The target is a demethylmenaquinone methyltransferase from Rhodobacterales. The site is a largely helical surface near its N terminus, where hydrophobic side chains lie among charged ones, and the binder is a nanobody.

Target sequence: MLTFDAEVTRILDNAYQGADITRRRRASFDALKPGPGEAILDVGCGNGLLTRELARAVGPEGQIIGIDPSDDMLSVAKEKCGAFDQVSFLRGVATDLPLDDAFADKAVSVQVFEYTDDIRAAAAEVLRCIKPGGMLVISDLHFGSFIWFSDVPDRMERMKSSRDQHFASGSIPERLPALLRSEGHLVEDVVPVTLVDHRLNPDGVAMMMMHLMRGFAIDQGHIDAAEAQAWFDQQVALARDGRFFFSITQFVCVARKSGLQEVS

Starting nanobody: EVQLVESGGGLVQPGGSLRLSCAASGRTYDLLAMGWFRQAPGQEREFVALIILIIDITDYSDSAKGRFTISRDNAKNTVYLQMNSLKPEDTGVYFCAALSLSGGRKTYWGQGTQVTVSS

Predicted complex (target, then binder):
Amino acid sequence: MLTFDAEVTRILDNAYQGADITRRRRASFDALKPGPGEAILDVGCGNGLLTRELARAVGPEGQIIGIDPSDDMLSVAKEKCGAFDQVSFLRGVATDLPLDDAFADKAVSVQVFEYTDDIRAAAAEVLRCIKPGGMLVISDLHFGSFIWFSDVPDRMERMKSSRDQHFASGSIPERLPALLRSEGHLVEDVVPVTLVDHRLNPDGVAMMMMHLMRGFAIDQGHIDAAEAQAWFDQQVALARDGRFFFSITQFVCVARKSGLQEVS
Amino acid sequence: EVQLVESGGGLVQPGGSLRLSCAASGRTYDLLAMGWFRQAPGQEREFVALIILIIDITDYSDSAKGRFTISRDNAKNTVYLQMNSLKPEDTGVYFCAALSLSGGRKTYWGQGTQVTVSS
């Protein structure tokens, strides 16, 4: 059965395999250090790009479980990972995972906590599924870290303020280390990945954010449609003039679940 | 919450041309992509062409490549399918599709427009 979402997802996979998206995925993978035979959770696995890389790393004796609330995304992920018998997919959310206690050696979550209202509950649920001494990697964009040039600065600040209201907190990455420590877990590292777009790349984060921010600001009544369109068009004009500049930082939080291993 | 209205179908001889239009209305600012599918009687609906509105990328089925062109008019929230060198096997109902980012990626469909290619 052919679906329009499936066709669009296939094309976007090609468009979003550019350097920015690949670098972000690589940073989370490298921090997780997946090894042969490991059982790993990919929480919010989306279209399965990271899941596929994890499957290669753990090999046929390992196990990867991808979890996502979107059936359409899971369908794409299943096709992408179809060659790997060690991969399975479940429908779920970060605050309610359909898995037993202490199932996995490691878990990774990319761009999930930024959409989660109760990050303490989400962290606790993911950690419940990890063995004592296991590893958790959480990667999210810090929406307070972006630098975004405009020569109409008052309008740009209104657009930024509108975007900040989309998330329960636009600064999730700066809160996670303290949250995890308050629960008794070790934070081993926090790795920054700064993305820069000075050309307004059609397959980049800035372009995607421009579309989504325009829509959100109009929908919420933060700015009228004509002014939101003028903002969008002015950013495109800056790119044509060679004056566009955007950056944002992703933070990769690397943690280890505390707890006493049973010792005989 | 998004409505799609197709137009431009009709009866045409083999080798002829038609231009289909799909006008989107309602909550259109969240649209990621628009495209065309077709369905012949007794057949499954098949992909014809799409355009990614965010990054302006197009794609075509093998049967459409070189003969069909998808384009858009952002000012009117309208996409077009220019169909040239039409063949009898192009006969079917052509459906417009739109994919919204809202609500976890929802697909909207038009009612379809009939294209008949016969000698």

Numbering runs sequentially along each chain, without an antibody scheme. Initially, binder A33, F37, L50, A97, L99 and T107 surround target F4, while binder I54 reaches target M207, M208 and H211. Binder D59 and R105 form salt bridges with target R10 and D5, respectively.

All structures and effects here come from prediction and scoring, and none is confirmed by experiment. Each round mutates the template, meaning the best design so far, and is judged against it.

## Round 1: positions 32 and 55

Changing L to F at position 32 in CDR1 and I to N at position 55 in CDR2 is computed to be favorable. F32 keeps the leucine's contacts with target V8 and L12, and its larger ring also reaches P202, M207 and H211. N55 replaces a marginal hydrophobic contact with a hydrogen bond to target Y16. Elsewhere, binder I57 meets Y16, and binder Y29 gains a backbone hydrogen bond with target R214. Either mutation could explain the gain, and both enter the template.

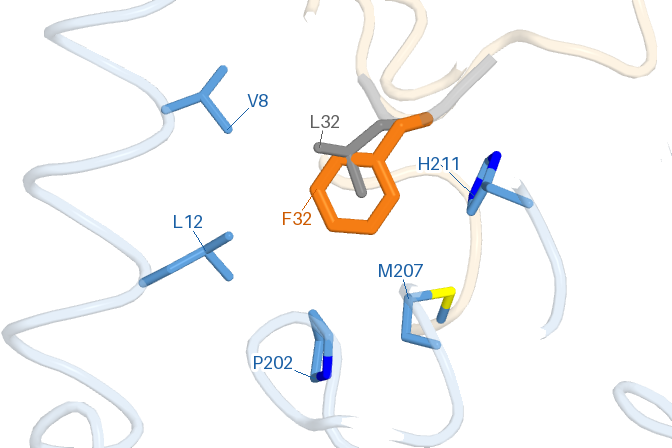
L to F at position 32 (old side chain gray, new orange) lies among target V8, L12, P202, M207 and H211 (blue), with the old binder laid onto the new pose. Here and below, any dashes link polar atoms that lie close in one sampled model; the text follows the consensus of the predictions, so the two can differ.

## Round 2: positions 30 and 101

D to E at position 30 in CDR1, with L to T at position 101 in CDR3, is inferior by the score. In the template, D30 forms a salt bridge with target R214 and L101 rests against H211. The variant cannot be placed reliably, so its contacts are unknown. A longer acid may misalign the bridge, or threonine may offer too little nonpolar surface.

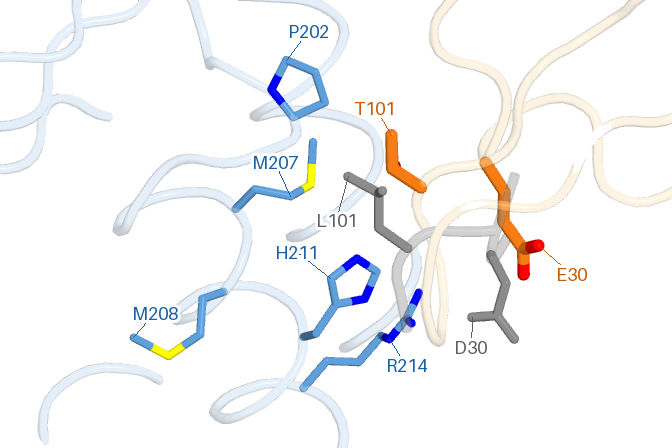
D to E at position 30 and L to T at position 101 appear with target M208, H211 and R214.

## Round 3: positions 31 and 35

Two CDR1 mutations, L to E at position 31 and G to S at position 35, are computed to be strongly unfavorable. L31 only grazes target H211 and R214, and G35 grazes F4. These faint contacts do not explain the loss, and the variant's placement is uncertain.

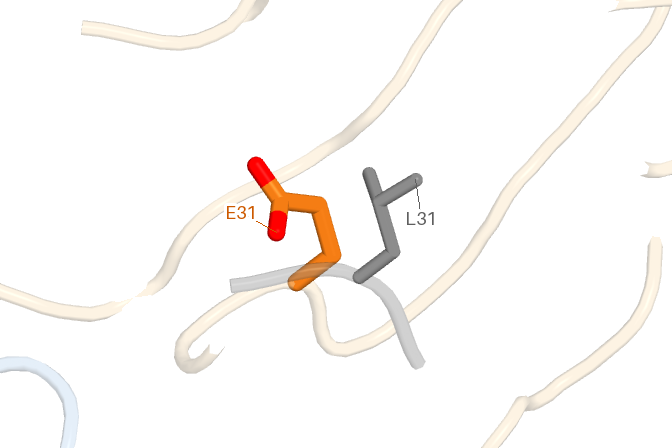
L to E at position 31 has no target residue close enough to be drawn.

## Round 4: positions 52 and 57

With I to W at position 52 and I to F at position 57, both in CDR2, the design is far inferior by the score. I52 lightly contacts target V8 and L12, while I57 lies against Y16. No dependable binding geometry emerges, possibly because the aromatic rings need more room than this helical face allows.

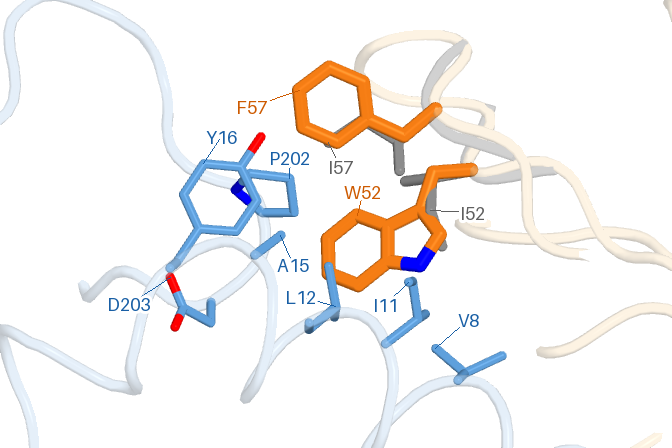
I to W at position 52 and I to F at position 57 are laid onto the earlier pose, beside target V8, L12 and Y16.

## Round 5: positions 98 and 101

A to G at position 98 and L to H at position 101, both in CDR3, are neutral by the score. Position 98 stays marginal to target F4. H101 retains the contact with H211 and adds a hydrogen bond to the P202 backbone, while binder R105 gains a salt bridge to target D203. However, binder F32 loses V8 and L12, and binder I57 loses Y16. Polar gains appear to offset lost packing, and the template stands.

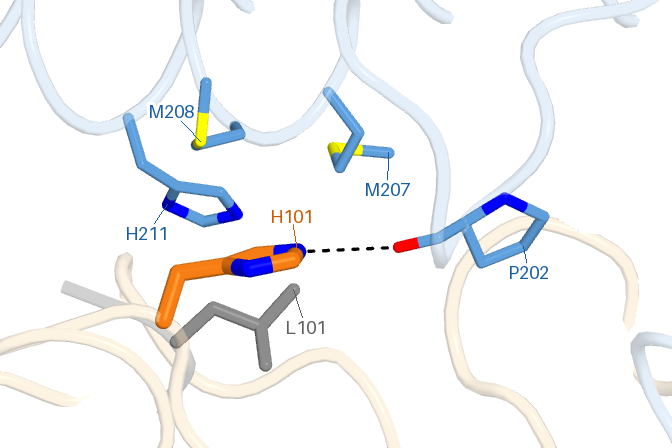
L to H at position 101 is shown with target P202, M207, M208 and H211.

## Round 6: positions 32 and 35

In CDR1, F to Y at position 32 together with G to R at position 35 is computed to be highly unfavorable. The model finds no convincing arrangement. Tyrosine would bring a hydroxyl into the mostly nonpolar surroundings of F32, and arginine would put bulk and charge near target F4. Either could be costly.

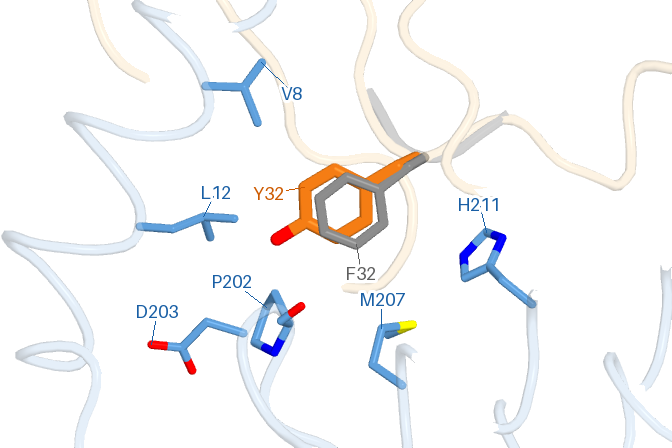
F to Y at position 32 is laid onto the earlier pose, among target V8, L12, P202, M207 and H211.

## Round 7: positions 57 and 102

The variant with I to R at position 57 in CDR2 and S to N at position 102 in CDR3 is inferior by the score. I57 contacts target Y16 in the template, and S102 just brushes H211. Disturbing the Y16 contact may matter, but without a reliable placement neither mutation can be singled out.

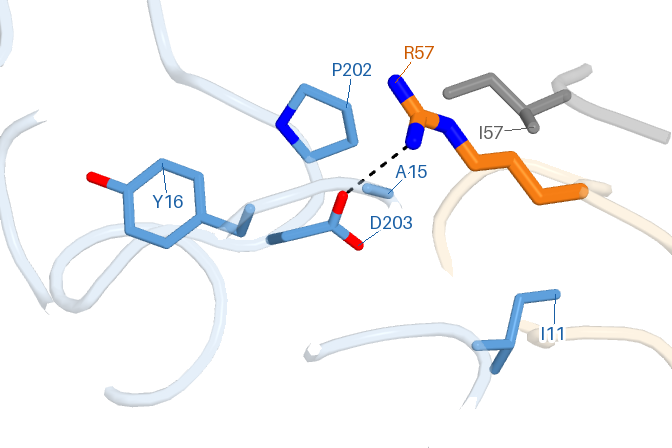
I to R at position 57 appears near target I11, Y16 and D203.

## Round 8: positions 50 and 107

Mutating L to F at position 50 in CDR2 and T to D at position 107 in CDR3 is computed to be unfavorable. L50 fits against target F4, E7, V8 and I11, and T107 also borders F4. The new contacts are unresolved. A rigid ring may crowd this cluster, and a carboxylate is a poor partner for phenylalanine.

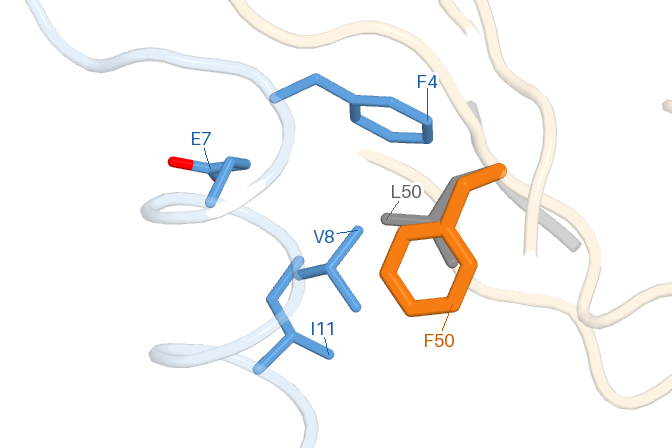
L to F at position 50 is shown with target F4, E7, V8 and I11.

## Round 9: positions 32, 54 and 102

F to I at position 32, I to Y at position 54 and S to D at position 102, one in each CDR, give a design far superior by the score. The binder shifts on the target. I32 exchanges the phenylalanine's broad contacts for target M208. Y54 keeps M207, gives up V236, adds M208 and H211, and hydrogen-bonds to Y16. D102 has no consistent partner.

Binder Y29 moves from target R214 and I218 to F216 and D219, and binder D30 hydrogen-bonds to target H166. A smaller residue at 32 may let the tyrosine settle against the methionines, although no mutation is tested alone. All three join the template.

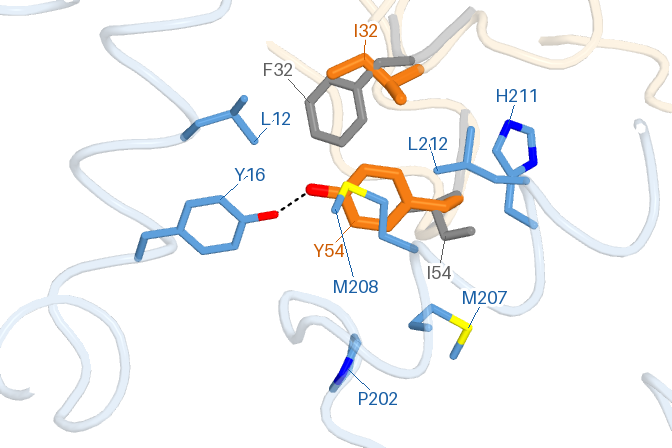
F to I at position 32 and I to Y at position 54 appear with target Y16, M207, M208 and H211, the old binder laid onto the new pose.

## Round 10: positions 32, 55 and 59

I to W at position 32 in CDR1, plus N to W at position 55 and D to E at position 59 in CDR2, is computed to be very unfavorable. In the template, I32 contacts target M208, N55 hydrogen-bonds to the P202 backbone, and D59 pairs with R10 close to the like-charged E7. The variant's position is indeterminate. The tryptophans may overfill the interface, and glutamate may disturb the charge pairing.

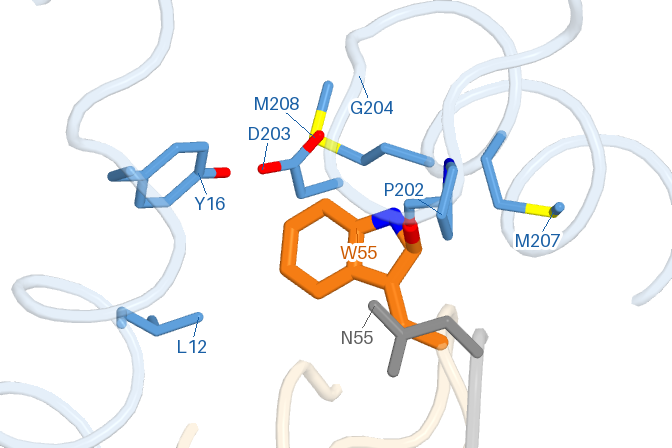
N to W at position 55 is drawn near target Y16, P202, D203 and M207.

## Round 11: positions 30, 99 and 107

Combining D to N at position 30 in CDR1 with L to E at position 99 and T to S at position 107 in CDR3 proves inferior by the score. N30 preserves the hydrogen bond to target H166. E99 still contacts F4, D5 and V8, but brings a negative charge close to D5. S107, lacking threonine's methyl group, only skims F4 and D5. Repulsion and thinner packing are plausible causes.

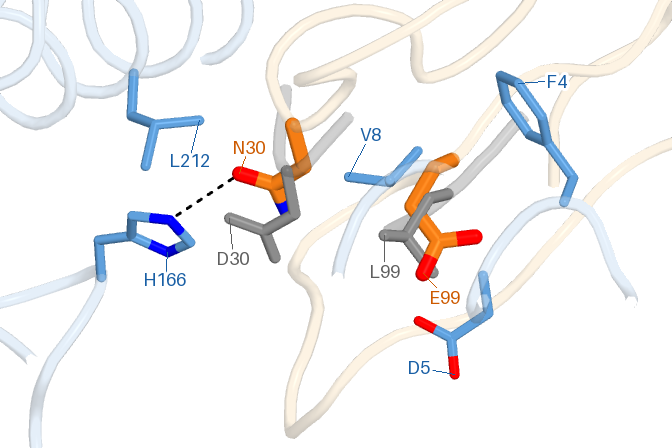
L to E at position 99 and D to N at position 30 are shown with target F4, D5, V8 and H166.

## Round 12: positions 53 and 59

A large unfavorable effect is computed for L to D at position 53 with D to G at position 59, both in CDR2. Position 53 goes from faint contact to a backbone hydrogen bond with target H211, and binder I52 gains contact with target L12. G59 escapes the repulsion from E7 but loses the R10 salt bridge and most contact with I11. Those losses may dominate, though the new charge at 53 could contribute.

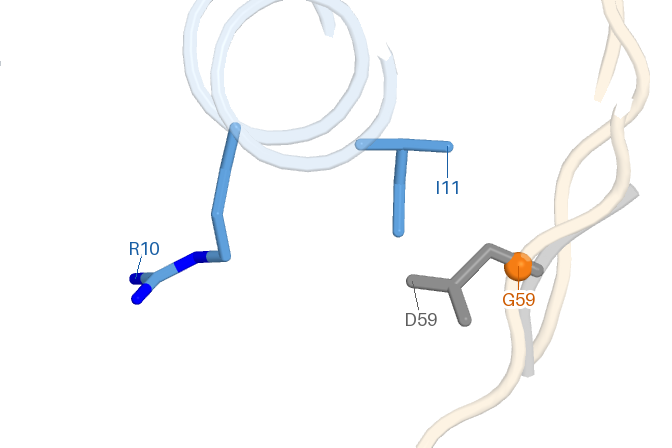
D to G at position 59 appears beside target R10 and I11.

## Round 13: positions 57 and 101

I to R at position 57 in CDR2 and L to F at position 101 in CDR3 are together superior by the score. Where I57 only grazes target I11, R57 lies against it and forms a salt bridge with D203. F101 keeps M208 and extends to F167 and L212, a hydrophobic patch suited to an aromatic ring. The same arginine is part of an inferior design in round 7, so the shifted pose or the accompanying mutation probably matters. Both mutations pass into the template.

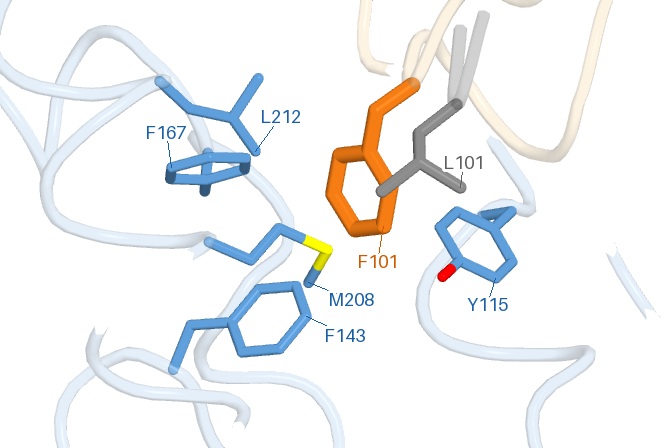
L to F at position 101 is shown with target F143, F167, M208 and L212.

## Round 14: positions 31, 52 and 59

L to K at position 31 in CDR1, with I to M at position 52 and D to P at position 59 in CDR2, is far inferior by the score. In the template, L31 makes a backbone hydrogen bond with target H211, I52 brushes V8, and D59 pairs with R10. No trustworthy placement is found. Proline cannot form that salt bridge and may distort the strand, but the other mutations could share the cost.

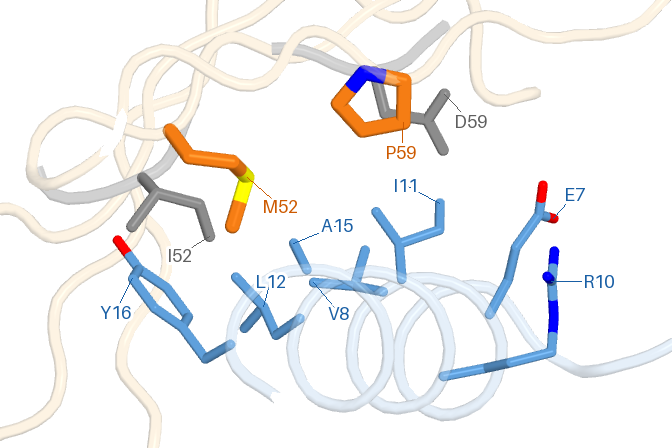
I to M at position 52 and D to P at position 59 appear with target E7, V8, R10 and I11.

## Round 15: positions 104 and 106

In CDR3, G to S at position 104 and K to G at position 106 are computed to be about neutral. G104 only skims target Y115, and neither K106 nor the new residues contact the target consistently. Binder I32 loses target L212 and binder R105 loses its bridge to D5, with little net effect. The template is retained.

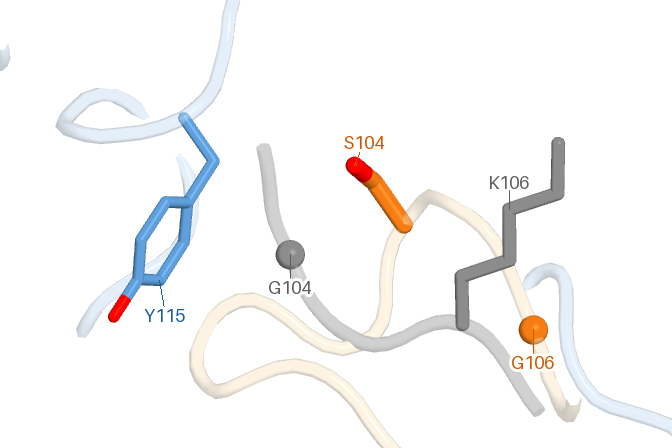
G to S at position 104 and K to G at position 106 are drawn with target Y115.

## The resulting design

The best design is that of round 13, far superior to the start by the score and with a confidently predicted interface. Its new residues are I32, Y54, N55, R57, F101 and D102.

Final nanobody: EVQLVESGGGLVQPGGSLRLSCAASGRTYDLIAMGWFRQAPGQEREFVALIILYNDRTDYSDSAKGRFTISRDNAKNTVYLQMNSLKPEDTGVYFCAALSFDGGRKTYWGQGTQVTVSS

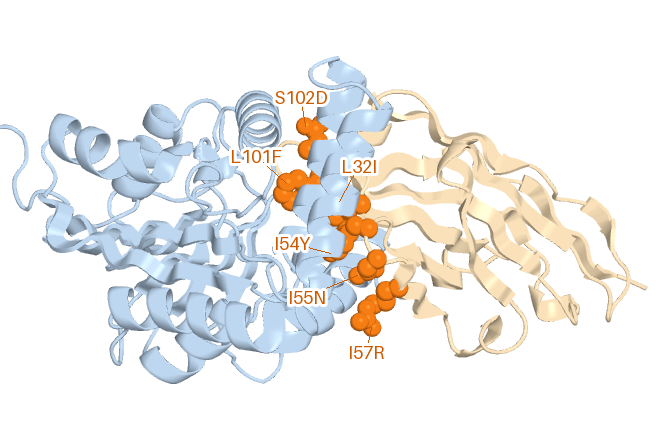
The whole complex shows the target in pale blue, the binder in pale orange, and side chains differing from the start as orange spheres.

The predictions favor a binder that covers two hydrophobic patches. Around target F4 and V8, they favor the existing uncharged set of binder A33, F37, L50, A97, L99 and T107. Against target M207, M208, L212 and F167, they favor a compact aliphatic residue at binder position 32 and aromatic rings at 54 and 101.

Polar partners complete the modelled interface: binder D59 with target R10, R57 with D203, N55 with P202 and D203, D30 with H166, and R105 with D5 and T9. Since mutations are always tested in groups, individual preferences remain inferences. The predictions argue against replacing D59, placing acids near target F4 and D5, and adding bulk at binder positions 35, 50 and 52 or tryptophan at 32 and 55.